# Minibinder design against bacterial large ribosomal subunit protein uL10

Target sequence: MVSQTRKNKENTVSKILEELNNSSAVFLVDLKGMNVKESVELRDRIRETSSKLRIVKNTLLGIALDQIGKKSLVKDLLFGPTAVLFVQGDISAAAKVLKTSLKEFEKGTIKGGFIENKALSAIEVEALADIPPKEVLLSKVLYLLQSPLSRFAGVLGAVPRDFMYALQALRDKKEAS

Starting binder sequence: SDEEKRRRIREDTREAMAVMRRMRRIIRRLERGEDEEESMRELRRAARRLERLLILIMVLILV

The two are predicted to dock like this:
């Protein structure tokens, strides 16, 4: 027979799983030293980026992550106080709000995180705040890989336009019939 | 390390290029009017995958 305490833990894990399934990225943060006013303000700022911040017990987070096969990405970070930023909006915006808020409050540290199946260190999460526009990103990638920039950039640049044209053509075809 | 970082970049870029080639094929199917709903679903999934790969690559470059 499941006790009430175990039922509460199962409910908490289920909520964490729901948030994980809605998230495009996950950041783990230590909010040590942050007072109630600062914590509320941080949560509000993160909410404005369409993301959510939740303080979690490490064992329950570990159980939830294990169920989706992602515990290994952050297992070394599941020590001490943990808050999870569930990125459910723009990844760069959430990372920027997090980075600037912790700097402003002079409290808290980023532990790390992950995007899909790729682990991110604390420095890598901070770098997300500084992601330049897609076109600049593409140019930097091509340069580092020493590939023919014109062909690769043309393929990537053409895809968004072709995608939009295809959507418009499909919509126009439906309306004509 | 620098070698591991470069390996990760190479792997993610190779995958990104594969995704872009797949998206071009899907778009050509849509232009011909073939399998429209399935093609739109595939294209949406591919676009989300490409965006995330570009973000991962950029993070490795910035660090």
């Amino acid at each position: 027979m499941v006790s009430q305490t175990r039922k509460n833990k199962e409910n908490t894990v289920s909520k964490i799983l729901e948030e994980l399934n809605n998230s495009s990225a996950v950041f783990l943060v230590d909010l040590k030293g942050m007072n109630v006013k600062e914590s509320v303000e941080l949560r509000d700022r993160i909410r404005e980026t369409s993301s959510k911040l939740r303080i979690v017990k490490n064992t329950l987070l570990g159980i939830a992550l294990d169920q989706i096969g992602k515990k290994s990405l952050v297992k070394d970070l599941l020590f001490g106080p943990t808050a999870v930023l569930f990125v459910q909006g723009d990844i760069s915006a959430a990372a920027k709000v997090l980075k600037t808020s912790l700097k402003e409050f002079e409290k808290g540290t980023i532990k790390g995180g992950f995007i899909e199946n790729k682990a991110l260190s604390a420095i890598e999460v901070e770098a997300l705040a500084d992601i330049p526009p897609k076109e600049v990103l593409l140019s930097k990638v091509l340069y580092l890989l020493q590939s023919p920039l014109s062909r690769f950039a043309g393929v990537l640049g053409a895809v968004p336009r072709d995608f939009m044209y295809a959507l418009q053509a499909l919509r126009d075809k439906k309306e004509a019939s | 390390s620098d070698e591991e970082k470069r390996r990760r970049i190479r792997e993610d870029t190779r995958e990104a290029m594969a995704v872009m080639r797949r998206m071009r094929r899907i778009i050509r199917r849509l232009e011909r009017g073939e399998d429209e709903e399935e093609s739109m679903r595939e294209l949406r999934r591919a676009a989300r995958r490409l965006e995330r790969l570009l973000i991962l690559i950029m993070v490795l470059i910035l660090v």

All structures and binding changes described here were predicted by a computational model, not measured.

## Trial 1: M20Y

M20Y put an aromatic ring in the binder's first helix. The starting design had no reliable placement on the target, so M20 had no assignable contacts. The binder with M20Y was predicted to match the starting design, which remained the running best. Its placement was still uncertain.

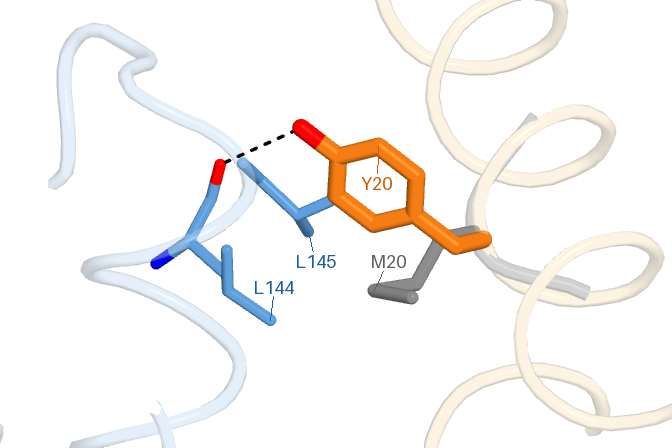
Binder replacement M20Y near target L144 and L145, with the old side chain gray, the new one orange and target residues blue. Each close-up shows one of several predicted models, with close polar atoms joined by dashes; only those that persist from model to model count as bonds in the text.

## Trial 2: M17Y

M17Y exchanged another first-helix methionine whose partners were unknown. With this replacement, the binder was expected to grip the target about as tightly as the running best. This tyrosine also left the pose unresolved and was not kept.

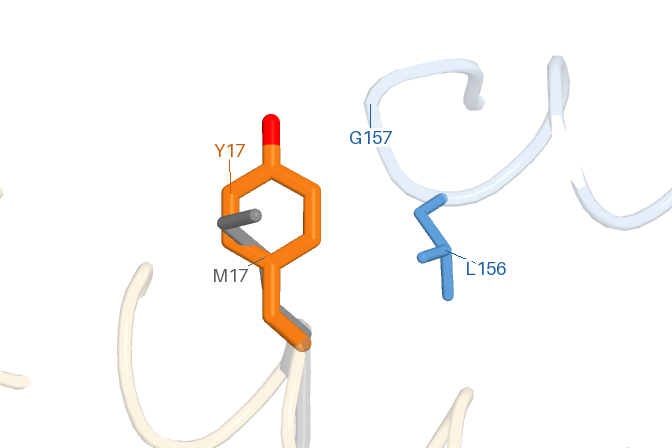
Binder replacement M17Y with target L156 and G157.

## Trial 3: E36A

E36A removed a negative charge, with no established partner, from the binder's second helix. Modeling suggested essentially unchanged affinity. No dependable interface emerged, and E36 stayed.

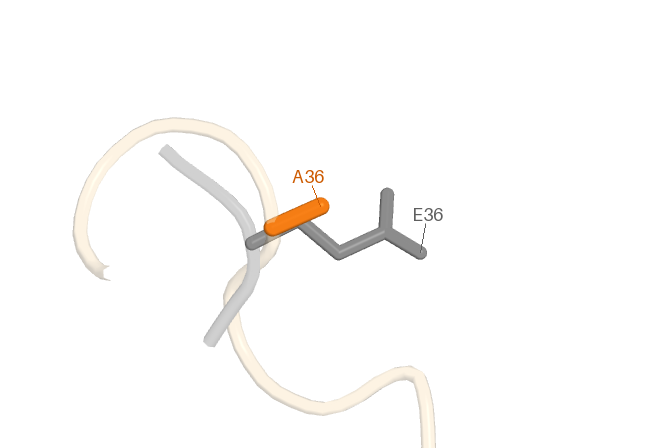
Binder replacement E36A, with no target residue near enough to draw.

## Trial 4: L43I

L43I moved a side-chain branch closer to the backbone in the second helix, where contacts were still undefined. The variant was predicted to bind as well as the running best. It too lacked a trustworthy pose and was set aside.

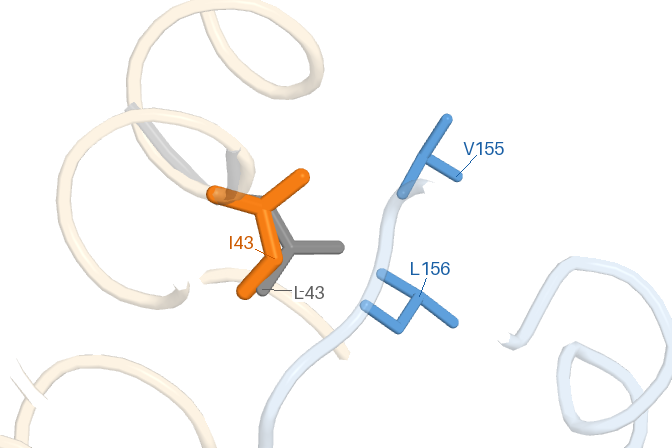
Binder replacement L43I with target V155 and L156.

## Trial 5: R52H

R52H exchanged a long, positive second-helix side chain, its contacts unknown, for a compact ring. The binder with R52H was predicted to outbind the running best, and the replacement was carried forward. A credible pose appeared, with H52 resting against target I115 and E116 and hydrogen bonding to E116. Histidine may have suited this mixed surface by offering both a flat face and polar nitrogens.

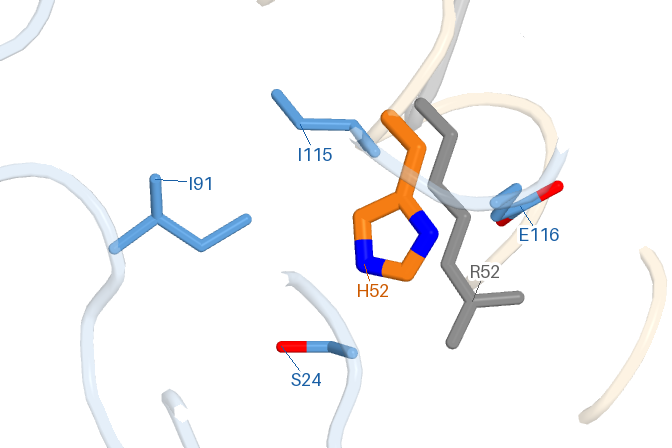
Binder replacement R52H with target S24, I91, I115 and E116.

## Trial 6: H52N

H52N put an amide in place of the ring that touched target I115 and E116. Once it was made, the binder was expected to grip more loosely than the running best, so H52 stayed. N52 kept both partners and the hydrogen bond, while a shifted pose brought binder L56 against target L120. These contacts did not explain the loss, though the ring may have filled the site better.

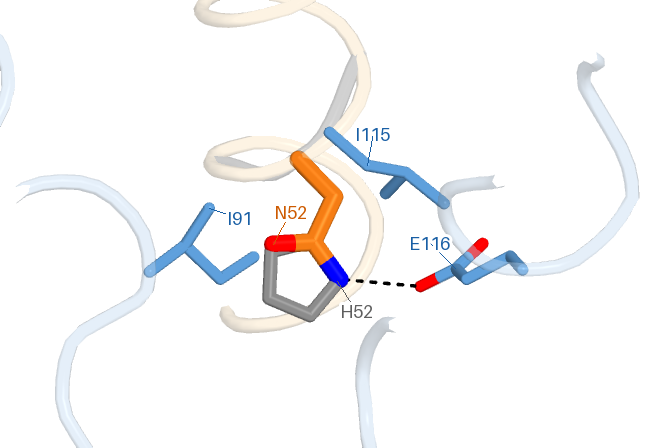
Binder replacement H52N with target I91, I115 and E116.

## Trial 7: D12N

D12N neutralized a first-helix aspartate that formed a salt bridge with target K118. Modeling suggested that the binder gained affinity, and it became the running best. In an adjusted pose, N12 hydrogen bonded to the same lysine. With binder E11 and E15 nearby, a neutral partner perhaps eased the crowding of negative charges.

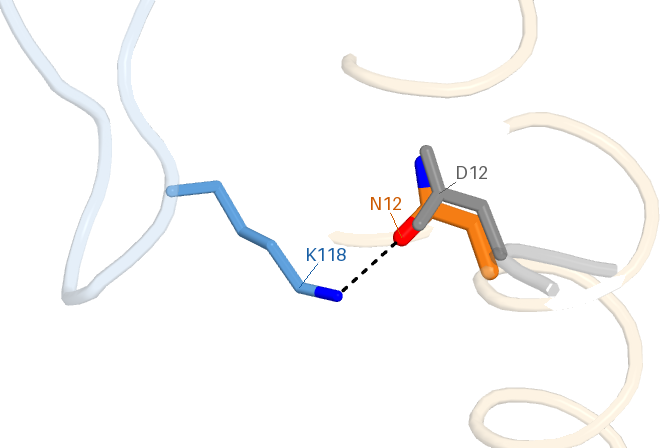
Binder replacement D12N with target K118.

## Trial 8: R8L

R8L put a hydrophobic side chain where a first-helix arginine formed a salt bridge with target E124. The variant was predicted to bind far less tightly than the running best and was dropped. It could no longer be placed reliably, suggesting that the charge pair helped to orient the binder.

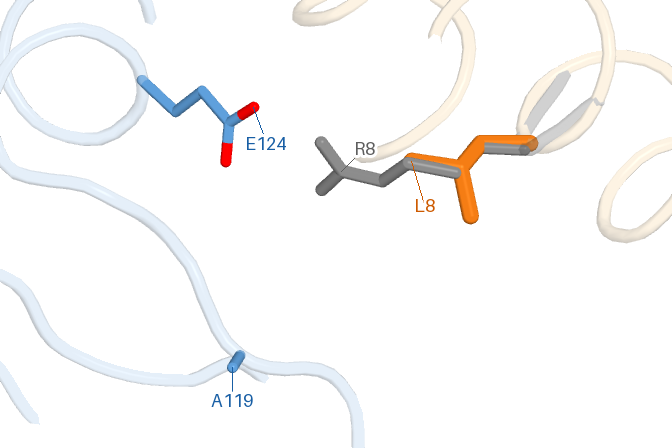
Binder replacement R8L with target A119 and E124.

## Trial 9: M23V

M23V shortened a first-helix residue that had no consistent target contact. The binder with M23V matched the running best in predicted affinity, and M23 stayed. The pose moved and V23 met target L149, but that small hydrophobic contact apparently brought no net benefit.

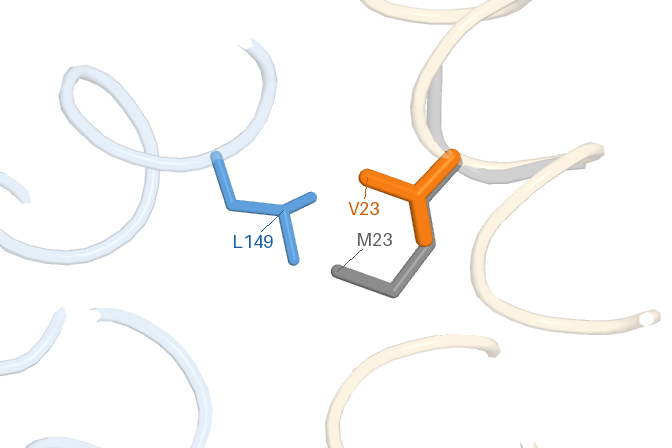
Binder replacement M23V with target L149.

## Trial 10: L56D

L56D introduced an acid where a second-helix leucine lay against target I115 and K118. With it, the binder was expected to grip far more loosely than the running best, so L56 was retained. The variant had no dependable pose. Losing hydrophobic packing and burying a charge probably cost more than the nearby lysine could repay.

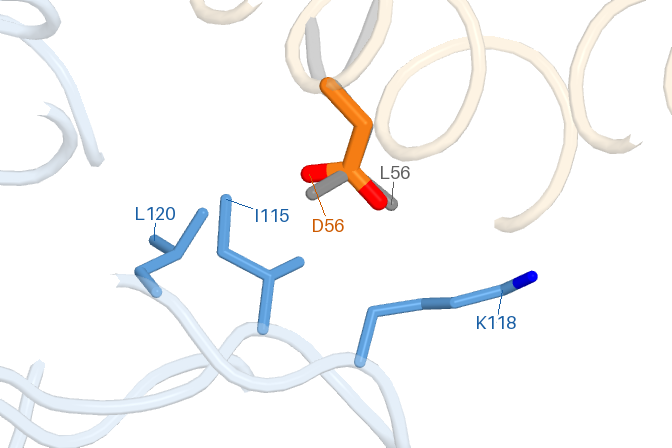
Binder replacement L56D with target I115, K118 and L120.

## Trial 11: L54W

L54W enlarged a second-helix leucine that had no stable target partner. Modeling suggested that the binder lost affinity, and the replacement was discarded. W54 reached target L137, but the pose changed and binder E11 lost its salt bridge to target K118. Making room for the indole may have strained the rest of the interface.

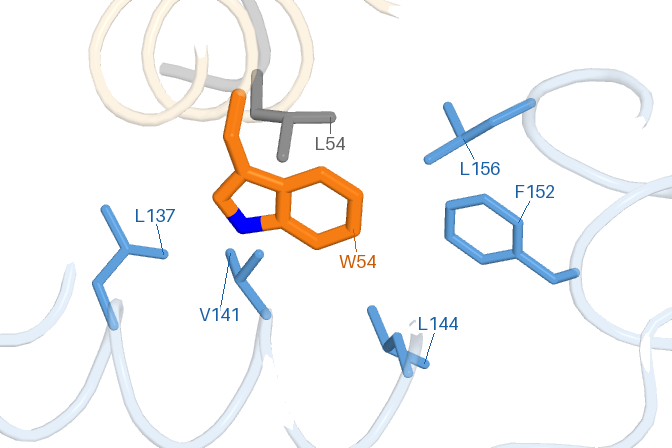
Binder replacement L54W with target L137, V141, L144, F152 and L156.

## Trial 12: E51I

E51I swapped a second-helix glutamate, with no persistent target contact, for a branched hydrophobic residue. The variant was predicted to bind more tightly than the running best and took its place. The binder resettled with I51 against target L137 and L138. Isoleucine likely covered a nonpolar patch that had little to offer a carboxylate.

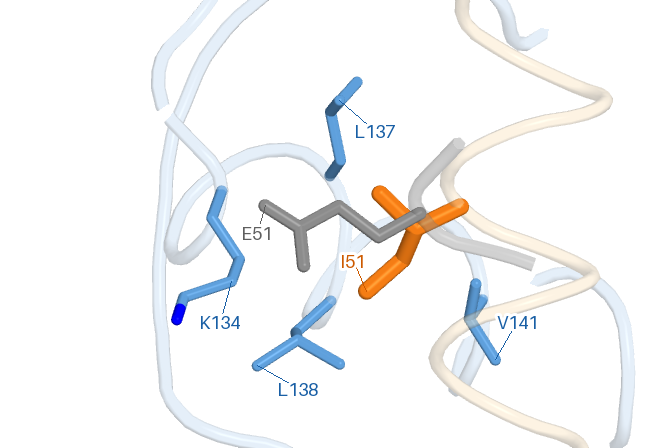
Binder replacement E51I with target K134, L137, L138 and V141.

## Trial 13: R8K

R8K kept the charge of the arginine that paired with target E124 and, in this pose, hydrogen bonded to the backbone of target A119. The binder with R8K was predicted to underperform the running best, so R8 stayed. The pose shifted, and K8 held neither contact. Together with R8L, this suggested that the site needed arginine's reach and multiple hydrogen bond donors as well as its charge.

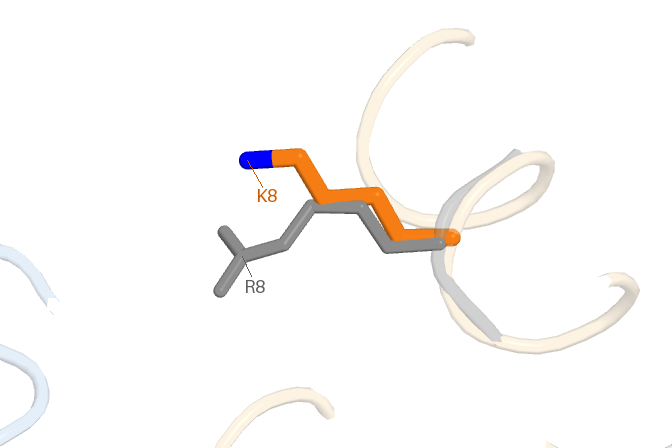
Binder replacement R8K, with no target residue near enough to draw.

## Trial 14: G33L

G33L added a side chain in the loop between the binder's helices, where glycine made no regular target contact. Once it was made, the binder was expected to grip far more loosely than the running best, and it was dropped. L33 found no partner either, but the pose changed and salt bridges broke between binder E11 and target K118 and between binder R49 and target E116. Glycine may have allowed a turn that kept the helices aligned.

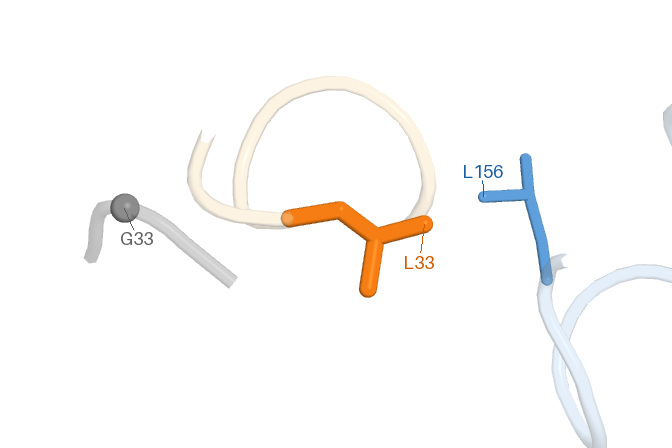
Binder replacement G33L with target L156.

## Trial 15: V63D

V63D made an acid of the binder's C-terminal valine, which sat against target I123 and E124. Modeling suggested a large loss of affinity, so V63 stayed. D63 lay close to the negative target E124. In the altered pose, binder M20 reached target L156, while binder E11 lost its salt bridge to target K118. Repulsion and lost packing at the terminus were the likely causes.

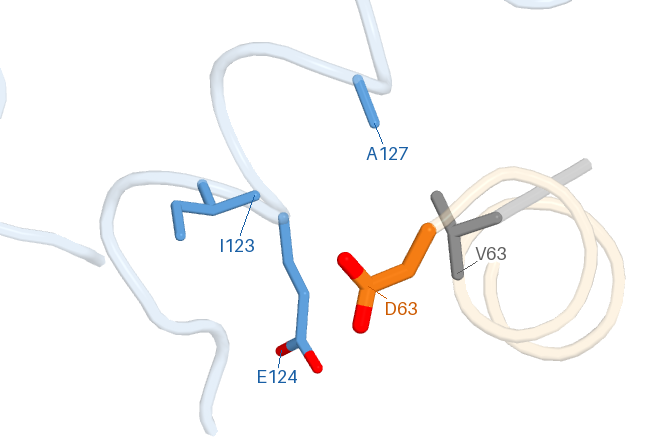
Binder replacement V63D with target I123, E124 and A127.

## Trial 16: R32Y

R32Y replaced an arginine at the end of the first helix that had no lasting target contact. The variant was predicted to bind about as well as the running best and was not adopted. Although the pose moved, Y32 also stayed unengaged, consistent with a position outside the interface.

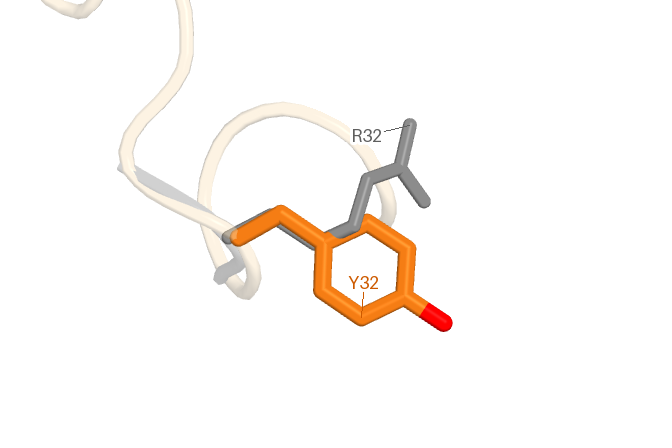
Binder replacement R32Y, with no target residue near enough to draw.

## Trial 17: I51F

I51F put an aromatic ring where isoleucine touched target L137 and L138. The binder with I51F was predicted to underperform the running best, so I51 was kept. F51 leaned on target K134 instead, and as the pose shifted, target I131 lost binder I55 and gained binder L62. The ring probably fitted the leucine patch less well than the smaller, branched side chain.

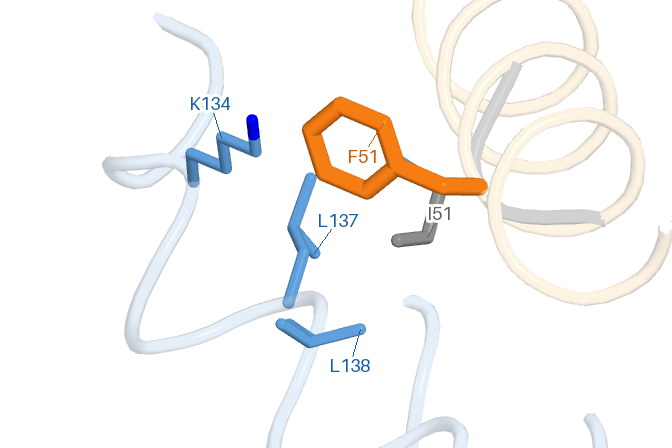
Binder replacement I51F with target K134, L137 and L138.

## Trial 18: I55Y

I55Y added bulk and a hydroxyl to a second-helix position nestled among target I91, I131 and L137. With it, the binder was expected to grip far more loosely than the running best, and it was discarded. Y55 still touched target I91 and I131, and hydrogen bonded to target D90 and the K134 backbone. However, it lost L137, the pose moved, and binder M58 left target P132. The new bonds apparently could not offset the disturbed packing.

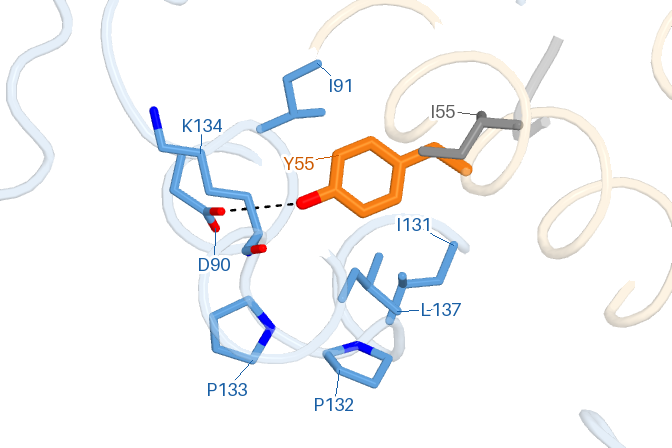
Binder replacement I55Y with target D90, I91, I131, P132, K134 and L137.

## Trial 19: A16F

A16F placed a large ring at a first-helix alanine that had no steady partner on the target. Modeling suggested that the binder gained affinity, and the replacement was kept. F16 packed against target L144, and the adjusted pose brought binder L54 against target L137. The ring plausibly spanned a gap that alanine was too short to cross.

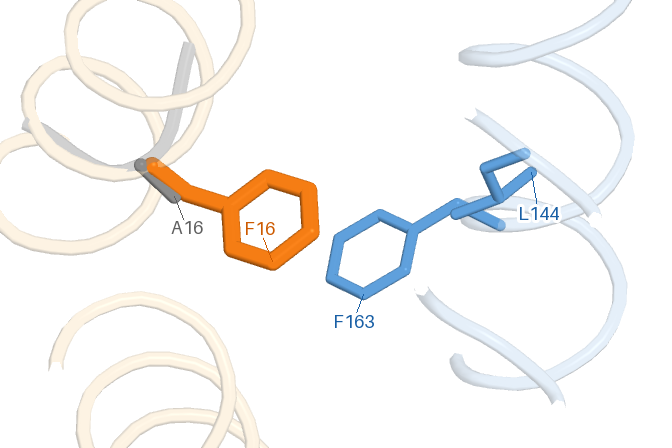
Binder replacement A16F with target L144 and F163.

## The design with D12N, A16F, E51I and R52H

The overall best design carried these four replacements. It had a confidently modeled interface and was predicted to bind far better than the starting design.

Final binder sequence: SDEEKRRRIRENTREFMAVMRRMRRIIRRLERGEDEEESMRELRRAARRLIHLLILIMVLILV

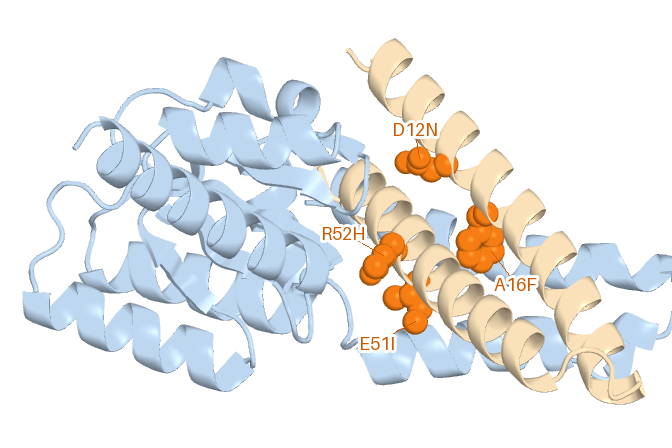
The whole final complex, with the target pale blue, the binder pale orange and the side chains that differ from the start as orange spheres.

## What the predictions favored against uL10

The predictions favored a broad hydrophobic face with side chains sized to their sites: an aromatic ring at binder position 16 against target L144, isoleucines at 51 and 55 around target L137, leucine at 56 against target I115, K118 and L120, and valine at 63 against target I123 and E124. Binder M17, M20, M23 and L54 extended this face. So did binder L50, I57, M58, V59 and I61, which were never varied.

Among polar contacts, the predictions favored arginine at binder position 8 for target E124 and the A119 backbone, a neutral amide at 12 for target K118, and histidine at 52 for target I115 and E116. Binder E15 and R49 added salt bridges to target K118 and E116, respectively.

The predictions disfavored acids at binder positions 56 and 63, the bulky aromatics tried at 51, 54 and 55, shorter side chains at 8, and leucine in place of the loop glycine at 33. A new contact was no guarantee of tighter predicted binding, especially when established contacts were lost with it.